The starting design was a 123-residue nanobody (VHH) against an Rhs family protein from Aeropyrum, possibly a single domain of it.

Target: MPGEWLVSDRLQSIKEELKGLEPFSGYVWPLVRAAEKALEEGDVEAAEWLALIAEIRASYARHRAETSRRGRRF

Starting nanobody: QVQLVESGGGLVQAGGSLRLSCAASGAISSLEGVTWFRQAPGKEREFVAAVDNLFDITTYLPSVKGRFTISRDNAKNTVYLQMSSLKPEDTAVYYCGGVRVDYRADGTYYKYWGQGTQVTVSS

Predicted structure:
């Protein structure tokens, strides 16, 4: 219960964060999908692991998206 | 197929240092990230540190942040965990692991674990 619930909430938060981060979110979505599959299979350990990598990539994608918008000019 | 082997564990006095290695037989870059876990007797396995395969972004268990450093060397096909200022509560078997995701499949993933290396920190 606690681990499965926590991972599911964590993934939902990641998915919300990924909105508006295109194209930089492309490196994150496959990990989210794999984590969801792991949860469906009851593999909470794999789901936690994939969510962890997804989270650190999401924070990088956010940074890249912000830097790109600010750095864009002509 | 990736096989992971940990090494570098041992007995060390509190305050000492060790460097763990996680050597891969296949391309370590095929793993989405490499994660170190540890497990002390009678306790659940806990996360220690991770590094992703694309951007070398790292994250740490709060209790080890500032004392442990994870790094990846693709040329040597190895991930390291440099441990400093070791404490008795760091005593555990340390495991490295990684996950490969098949981007052509809908969420298919493969887990890989090493056999573990014992770290014992004496007071």
């Amino acid at each position: 219960m606690p681990g499965e619930w926590l991972v599911s909430d964590r993934l939902q938060s990641i998915k919300e964060e990924l909105k508006g981060l295109e194209p930089f979110s492309g490196y994150v979505w496959p990990l989210v999908r794999a984590a969801e599959k792991a949860l469906e299979e009851g593999d909470v350990e794999a789901a936690e692991w994939l969510a962890l990598i997804a989270e650190i990539r999401a924070s990088y994608a956010r940074h890249r998206a912000e830097t790109s918008r600010r750095g864009r000019r002509f | 197929q990736v096989q992971l082997v940990e090494s570098g564990g041992g007995l060390v006095q509190a305050g000492g240092s060790l460097r763990l290695s996680c050597a891969a037989s296949g391309a370590i870059s095929s793993l989405e990230g490499v994660t170190w876990f540890r497990q002390a007797p009678g306790k659940e396995r806990e996360f220690v540190a991770a590094v992703d395969n694309l951007f070398d972004i790292t994250t740490y268990l709060p209790s080890v942040k500032g004392r442990f450093t994870i790094s990846r060397d693709n040329a040597k096909n190895t991930v390291y965990l440099q441990m400093s200022s070791l404490k008795p509560e760091d005593t555990a078997v340390y495991y490295c692991g990684g996950v490969r995701v098949d981007y052509r499949a809908d969420g298919t993933y493969y887990k890989y674990w090493g056999q573990g290396t014992q770290v014992t920190v004496s007071s």

The nanobody lay across a largely helical surface. Its CDR1 and CDR2 loops met target Arg57, and CDR2 also covered Tyr27, Ile56 and Tyr60. CDR3 stretched from target Pro30 to Leu50, reaching the acidic Glu41, Asp43 and Glu45, while framework residues helped enclose Trp49 and Leu52. Numbering runs sequentially along each chain, without an antibody scheme.

All structures were models, and every binding effect was predicted from them rather than measured. Each mutant was built on the baseline, meaning the best design so far.

## Mutant 1: Gly33Pro + Phe55Glu

Gly33 in CDR1 grazed target Ile53, and Phe55 in CDR2 packed against target Tyr27 and Tyr60. The predicted verdict was an impaired binder. Pro33 packed on Ile53, and Glu55 hydrogen-bonded to Tyr60 but left Tyr27. Binder Glu32 lost its backbone hydrogen bond to target Arg57, perhaps because the neighbouring proline constrained the loop.

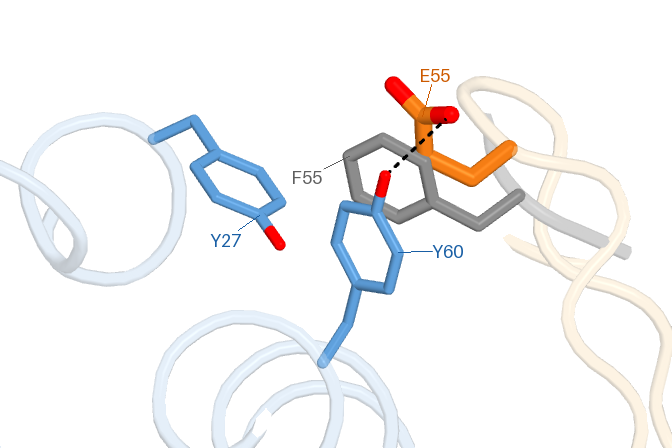
Phe55Glu beside target Tyr27 and Tyr60, with the old side chain gray, the new one orange and target residues blue. In every panel, a dashed line is a polar contact in that particular model; only those that persist from model to model count as bonds in the text.

## Mutant 2: Glu32Asp + Val99Ile

Glu32 in CDR1 touched target Leu31 and held Arg57 by a salt bridge and a backbone hydrogen bond. Val99 in CDR3 rested on target Trp49 and Leu50. The variant showed better predicted binding and became the baseline. Asp32 kept Leu31 and the salt bridge, trading the backbone bond for packing on Arg57. Ile99 kept both partners, and binder Val101 reached target Pro30. A shorter acid and a larger hydrophobe may have fitted more snugly, though their contributions were not separated.

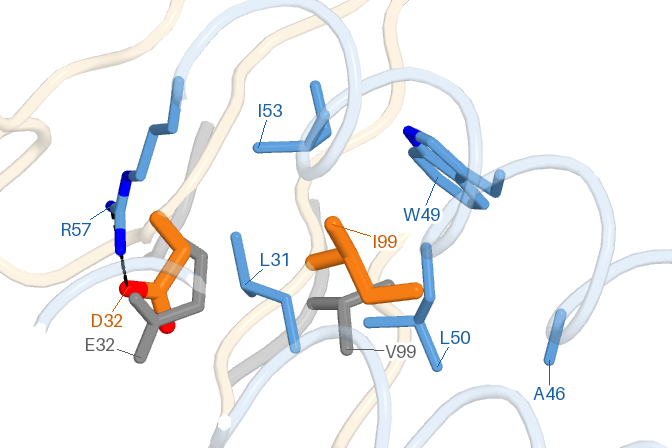
Glu32Asp + Val99Ile with target Leu31, Trp49, Leu50 and Arg57.

## Mutant 3: Thr108Arg + Tyr109Phe

In CDR3, Thr108 brushed target Lys37, while Tyr109 covered Ala34, Ala38, Ala46 and Leu50 and hydrogen-bonded to Asp43. In silico, this looked like a wash. Arg108 stayed peripheral, and Phe109 kept the packing without the hydrogen bond, suggesting that the ring mattered more than its hydroxyl.

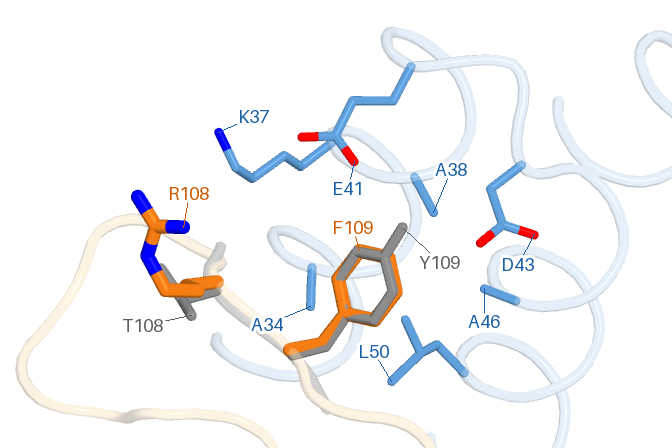
Thr108Arg + Tyr109Phe near target Ala34, Lys37, Ala38, Asp43, Ala46 and Leu50.

## Mutant 4: Ile57Leu + Asp106Glu

Ile57 in CDR2 lay on target Ile56 and Tyr60, and Asp106 in CDR3 scarcely reached target Lys37. Relative to the baseline, the pair left the modelled association about the same. Leu57 kept both partners, as suited a similar hydrophobe. Glu106 formed a salt bridge with target Arg33, to no evident benefit.

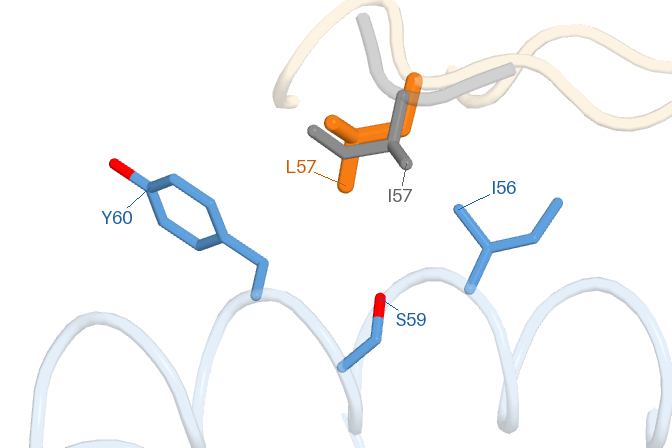
Ile57Leu beside target Ile56 and Tyr60.

## Mutant 5: Phe55Ser + Ile57Gly

Both CDR2 residues leaned on target Tyr60, with Phe55 also touching Tyr27 and Ile57 touching Ile56. The computed verdict was an improved binder, and both replacements were carried forward. Ser55 kept only Tyr60, and Gly57 hardly met Ile56. However, binder Asp52 gained packing on target Ile53, Leu54 on Tyr60, and Asp106 on Arg33. Removing bulk probably let the loop settle closer to the helix.

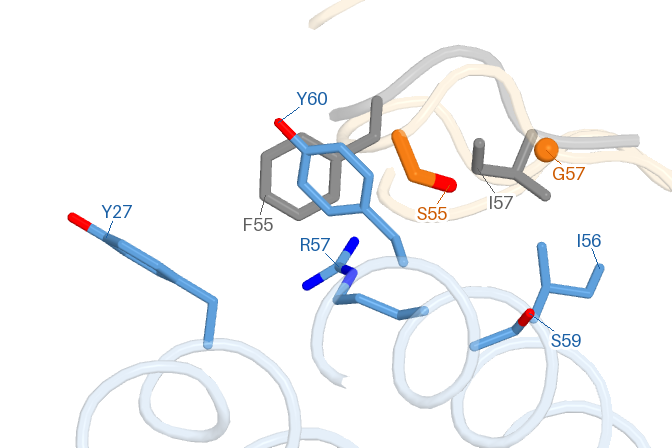
Phe55Ser + Ile57Gly with target Tyr27, Ile56 and Tyr60.

## Mutant 6: Thr35Trp + Tyr112Phe

Thr35 in CDR1 packed against and hydrogen-bonded to target Trp49, which Tyr112 in CDR3 only skimmed. The variant showed poorer predicted binding. Trp35 kept the packing without the bond, and Phe112 made no lasting contact. Binder Ile99 lost Trp49, and Lys111 lost its salt bridge to target Glu45, so the large indole may have displaced CDR3.

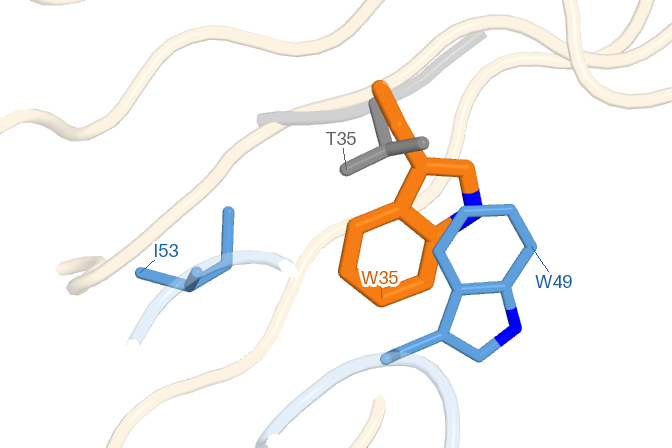
Thr35Trp beside target Trp49 and Ile53.

## Mutant 7: Val51Asn + Gly107Asp

Val51 in CDR2 grazed target Ile53, and Gly107 in CDR3 hovered by target Arg33, Ala34 and Lys37. The model showed no real gain or loss. Asn51 remained marginal. Asp107 packed on Pro30, Arg33 and Ala34 and took over the Arg33 salt bridge from binder Asp106, which turned to Lys37. The exchanges apparently balanced out.

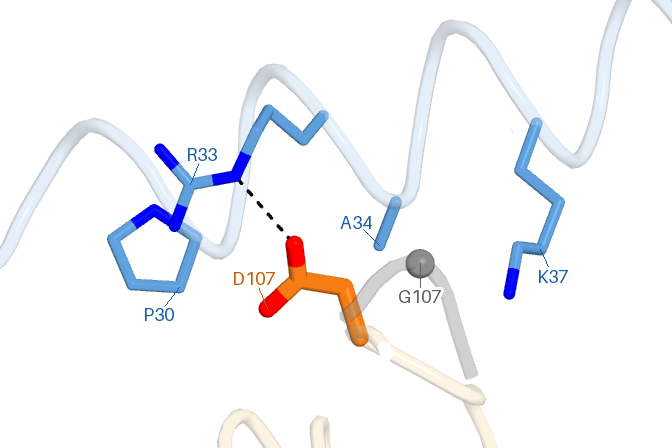
Gly107Asp among target Pro30, Arg33, Ala34 and Lys37.

## Mutant 8: Thr35Phe + Thr59Tyr

Thr35 was hydrogen-bonded to target Trp49, and Thr59 in CDR2 sat on target Leu52 and Ile56. The predicted association was essentially unaltered. Phe35 packed on Trp49 and Ile53, and Tyr59 kept the threonine's partners. Added packing may have offset the loss of the hydrogen bond and of binder Arg45's salt bridge to target Glu45.

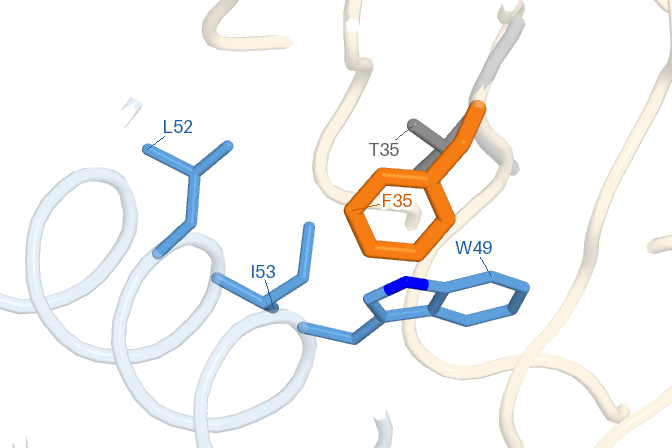
Thr35Phe with target Trp49, Leu52 and Ile53.

## Mutant 9: Ala50Val + Ser55Asp

In CDR2, Ala50 lightly touched target Leu52, Ile53 and Ile56, and Ser55 rested on target Tyr60. The prediction was an impaired binder. Val50 packed on Leu52 and Ile56, and Asp55 added a hydrogen bond to Tyr27. Yet the packing that Asp52, Leu54 and Asp106 had gained in mutant 5 disappeared, as though either replacement had propped the nanobody away.

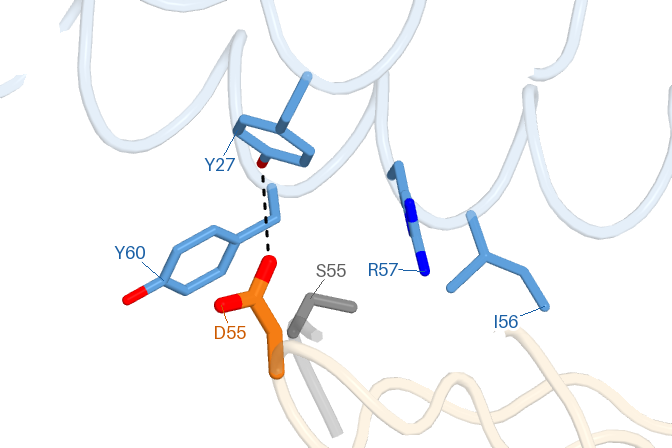
Ser55Asp near target Tyr27 and Tyr60.

## Mutant 10: Ser55Phe + Thr108Lys

Ser55 contacted target Tyr60, and Thr108 barely met target Lys37. Computed binding was poorer. Lys108 found no stable partner, while Phe55 spread over target Arg57, Tyr60, Ala61 and Arg64. Binder Asp52 lost Ile53 and Leu54 lost Tyr60, suggesting that the ring won its contacts at the expense of the loop's fit.

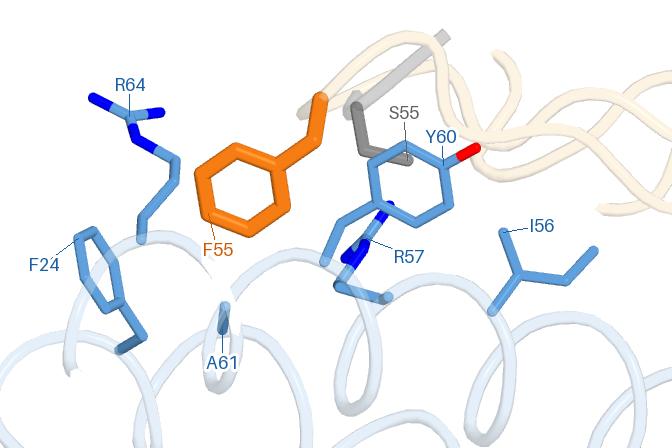
Ser55Phe against target Arg57, Tyr60, Ala61 and Arg64.

## Mutant 11: Val101Ile + Tyr103Met

In CDR3, Val101 covered target Pro30, Leu31 and Ala34, while Tyr103 touched Pro30 and hydrogen-bonded to Arg57. In silico, the pair came out level with the baseline. Ile101 kept Pro30 and Leu31, and Met103 kept Pro30. Nonpolar cover seemed sufficient here, even without the hydrogen bond.

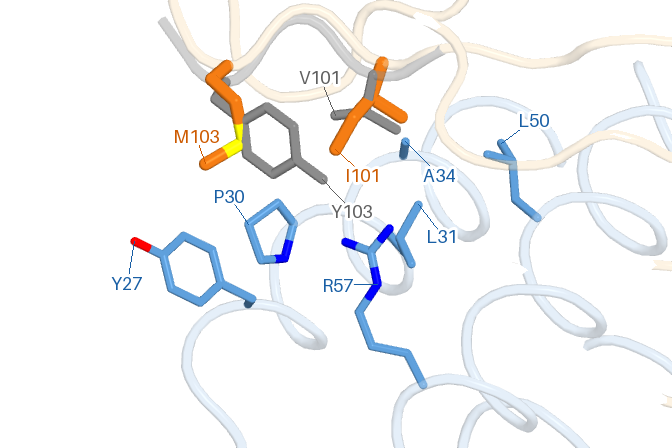
Val101Ile + Tyr103Met with target Pro30, Leu31, Ala34 and Arg57.

## Mutant 12: Gly33Leu + Asp106Gln

Gly33 lay just off target Ile53, and Asp106 formed a salt bridge with target Arg33. The pair greatly weakened the modelled association. Gln106 still touched Arg33 but lacked the charge. Leu33 packed on Ile53, while binder Asp32 lost target Leu31 and Thr35 lost its hold on Trp49. Those losses on either side pointed to crowding of CDR1 by the leucine.

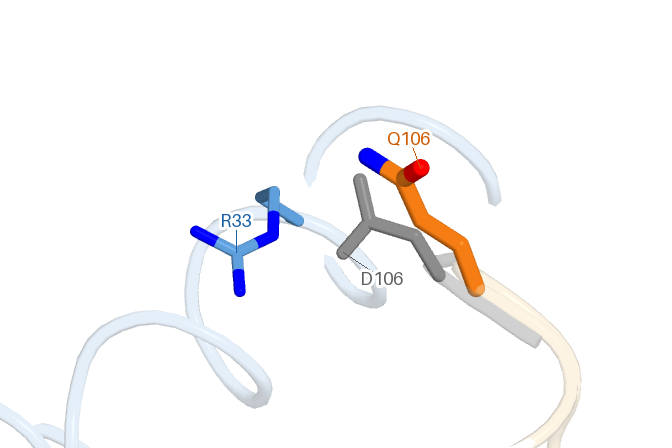
Asp106Gln beside target Arg33.

## Mutant 13: Asp32Gly + Lys111Gly

Asp32 touched target Leu31 and paired with Arg57. Lys111 in CDR3 formed salt bridges with target Asp43 and Glu45 and lay along Ala46 and Trp49. The predicted verdict was a severely impaired binder. Gly32 made only glancing contact, and Gly111 none that persisted. Losing charge pairing and packing at two separate sites was the likely cause, with each site's share unknown.

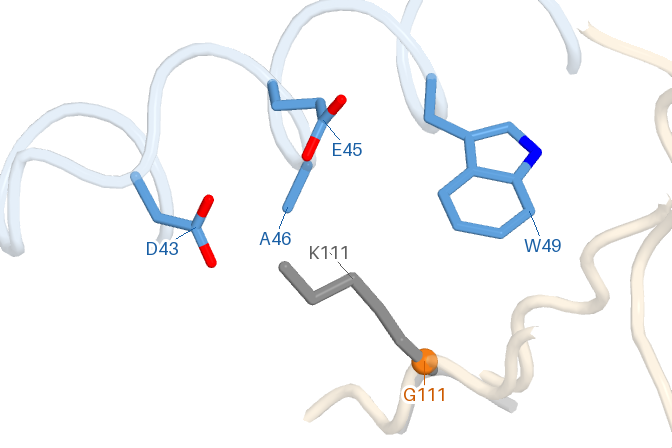
Lys111Gly near target Asp43, Glu45, Ala46 and Trp49.

## Mutant 14: Ser55Tyr + Gly57Leu

Ser55 sat on target Tyr60, and Gly57 skimmed target Ile56. The variant was predicted to bind less well. Tyr55 packed on target Arg57 and Tyr60, and Leu57 on Ile56 and Tyr60. The neighbouring contacts gained in mutant 5 vanished again, consistent with bulk holding CDR2 off the helix.

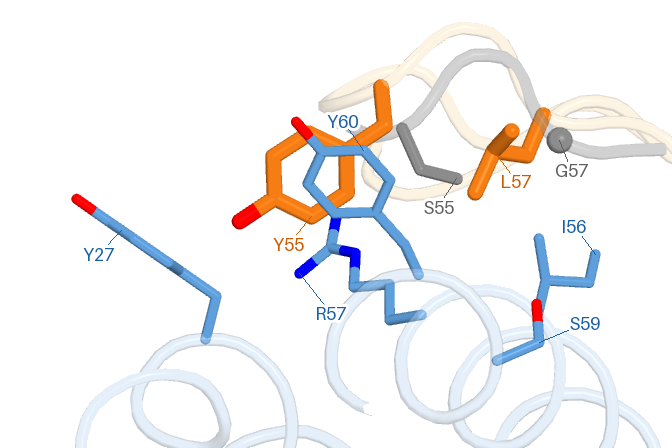
Ser55Tyr + Gly57Leu with target Ile56, Arg57 and Tyr60.

## Mutant 15: Asp106Arg + Gly107His

Asp106 was paired with target Arg33, and Gly107 lay loosely near Arg33, Ala34 and Lys37. Computationally, this looked like a wash. Arg106 lost the salt bridge, while His107 packed on target Pro30, Arg33 and Ala34. Either the histidine compensated or the bridge was worth little, which would also point toward Leu33 in mutant 12.

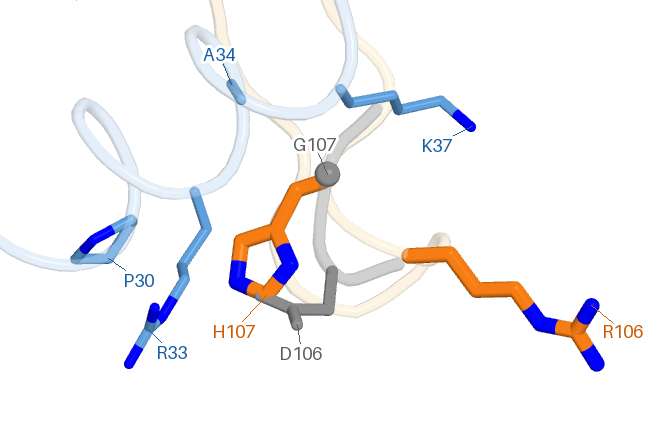
Asp106Arg + Gly107His near target Pro30, Arg33, Ala34 and Lys37.

## Mutant 16: Val101Ile + Thr108Ser

Val101 packed against target Pro30, Leu31 and Ala34, and Thr108 brushed target Lys37. The modelled association stayed about where it was. Both new side chains reproduced the old contacts, as might be expected of such conservative replacements, and binder Tyr109 shifted from Ala34 toward Glu41 and Asp43.

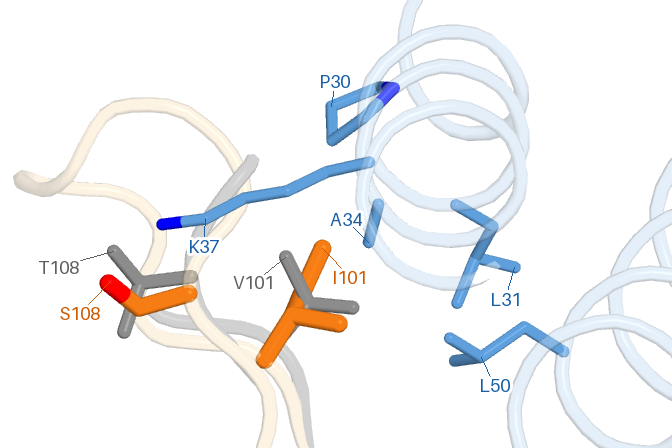
Val101Ile + Thr108Ser with target Pro30, Leu31, Ala34 and Lys37.

## Mutant 17: Asp52Trp + Ser55Trp

Asp52 in CDR2 packed on target Ile53, Ile56 and Arg57, forming a salt bridge with the last. Ser55 touched target Tyr60. The computed verdict was a greatly impaired binder. Trp52 reached target Trp49, Leu52, Ile53 and Ile56 but gave up Arg57, and Trp55 moved from Tyr60 to Arg57. Binder Asp32, Leu54 and Thr59 all lost packing, probably because the indoles were too bulky.

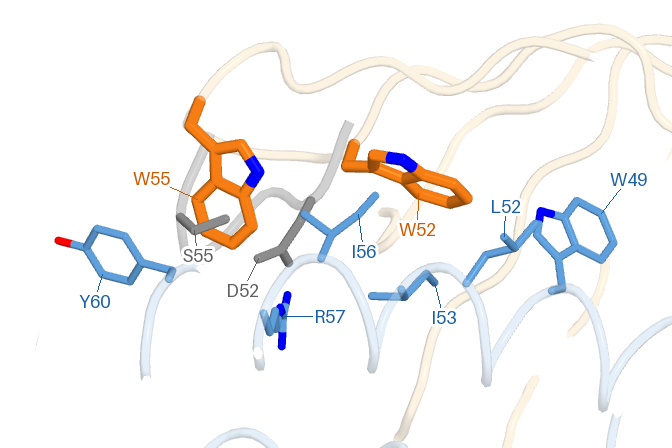
Asp52Trp + Ser55Trp against target Trp49, Leu52, Ile53, Ile56, Arg57 and Tyr60.

## Mutant 18: Ser55His + Gly107Gln

Ser55 rested on target Tyr60, and Gly107 only grazed target Arg33, Ala34 and Lys37. The variant showed poorer predicted binding. His55 kept Tyr60, and Gln107 packed on Arg33 and Ala34, but binder Asp52 lost Ile53 and Leu54 lost Tyr60. Since position 107 had accepted larger residues before, the histidine seemed the likelier cause.

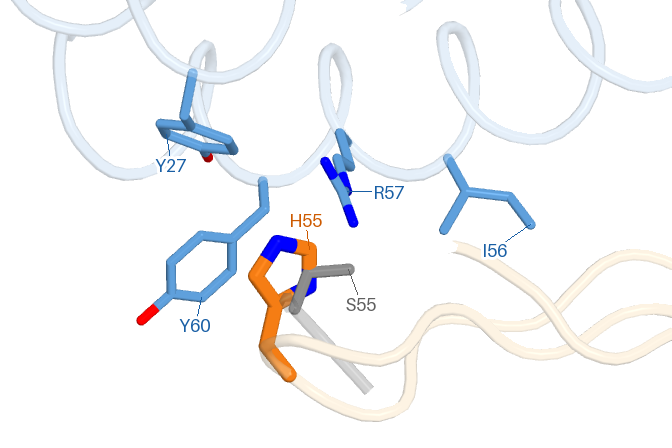
Ser55His near target Tyr27 and Tyr60.

## Mutant 19: Ser55His + Tyr109Ala

Ser55 touched target Tyr60, while Tyr109 covered target Ala34, Ala38, Ala46 and Leu50 and bonded to Asp43. In silico, this looked like a downgrade. Ala109 barely reached Ala46 and Leu50. His55 hydrogen-bonded to Tyr27, yet binder Asp52 and Leu54 again lost packing. Both the uncovered patch and the disturbed CDR2 could have contributed.

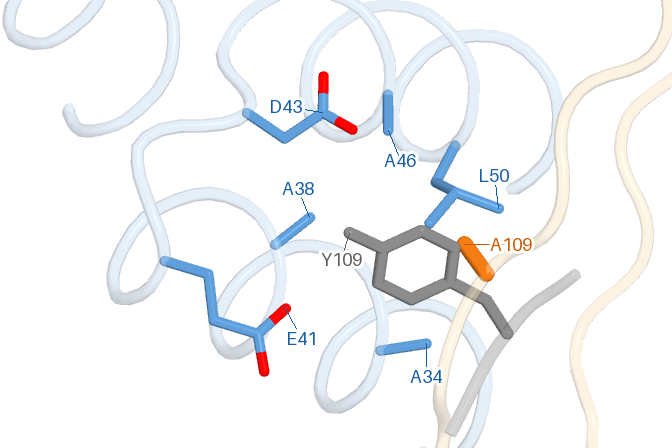
Tyr109Ala near target Ala34, Ala38, Asp43, Ala46 and Leu50.

## The final design

The best design was mutant 5, carrying Glu32Asp + Phe55Ser + Ile57Gly + Val99Ile. It was predicted to bind far better than the start, with a confidently modelled interface.

Final nanobody: QVQLVESGGGLVQAGGSLRLSCAASGAISSLDGVTWFRQAPGKEREFVAAVDNLSDGTTYLPSVKGRFTISRDNAKNTVYLQMSSLKPEDTAVYYCGGIRVDYRADGTYYKYWGQGTQVTVSS

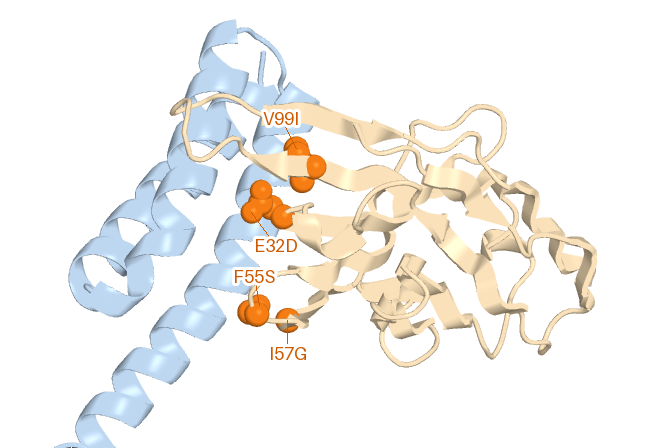
The final complex, with the target pale blue, the binder pale orange and side chains that differ from the start as orange spheres.

## What the target wants

The predictions favored nonpolar cover of the target's helices, flanked by complementary charges. Target Trp49 was enclosed by binder Thr35, Phe37, Ile99, Lys111 and Trp113. An aromatic ring at binder position 109 suited the patch around target Ala38, Ala46 and Leu50, and valine or isoleucine at 101 suited Pro30 and Leu31. Binder Asp32 and Asp52 paired with target Arg57, while Lys111 met Asp43 and Glu45.

In CDR2, the models preferred small residues, Ser55 with Gly57, which apparently let Asp52 and Leu54 pack closely. Every mutant that replaced Ser55 fared worse, though each carried a second replacement. Binder positions 106 to 108 tolerated varied chemistry, and new salt bridges there brought no predicted gain.

The predictions argued against replacing Gly33, enlarging Ser55, placing tryptophan at 35 or 52, and stripping the charged side chains from 32 and 111 together. A side chain that gained contacts of its own often cost its neighbours theirs, and the models favored the fit of the whole loop.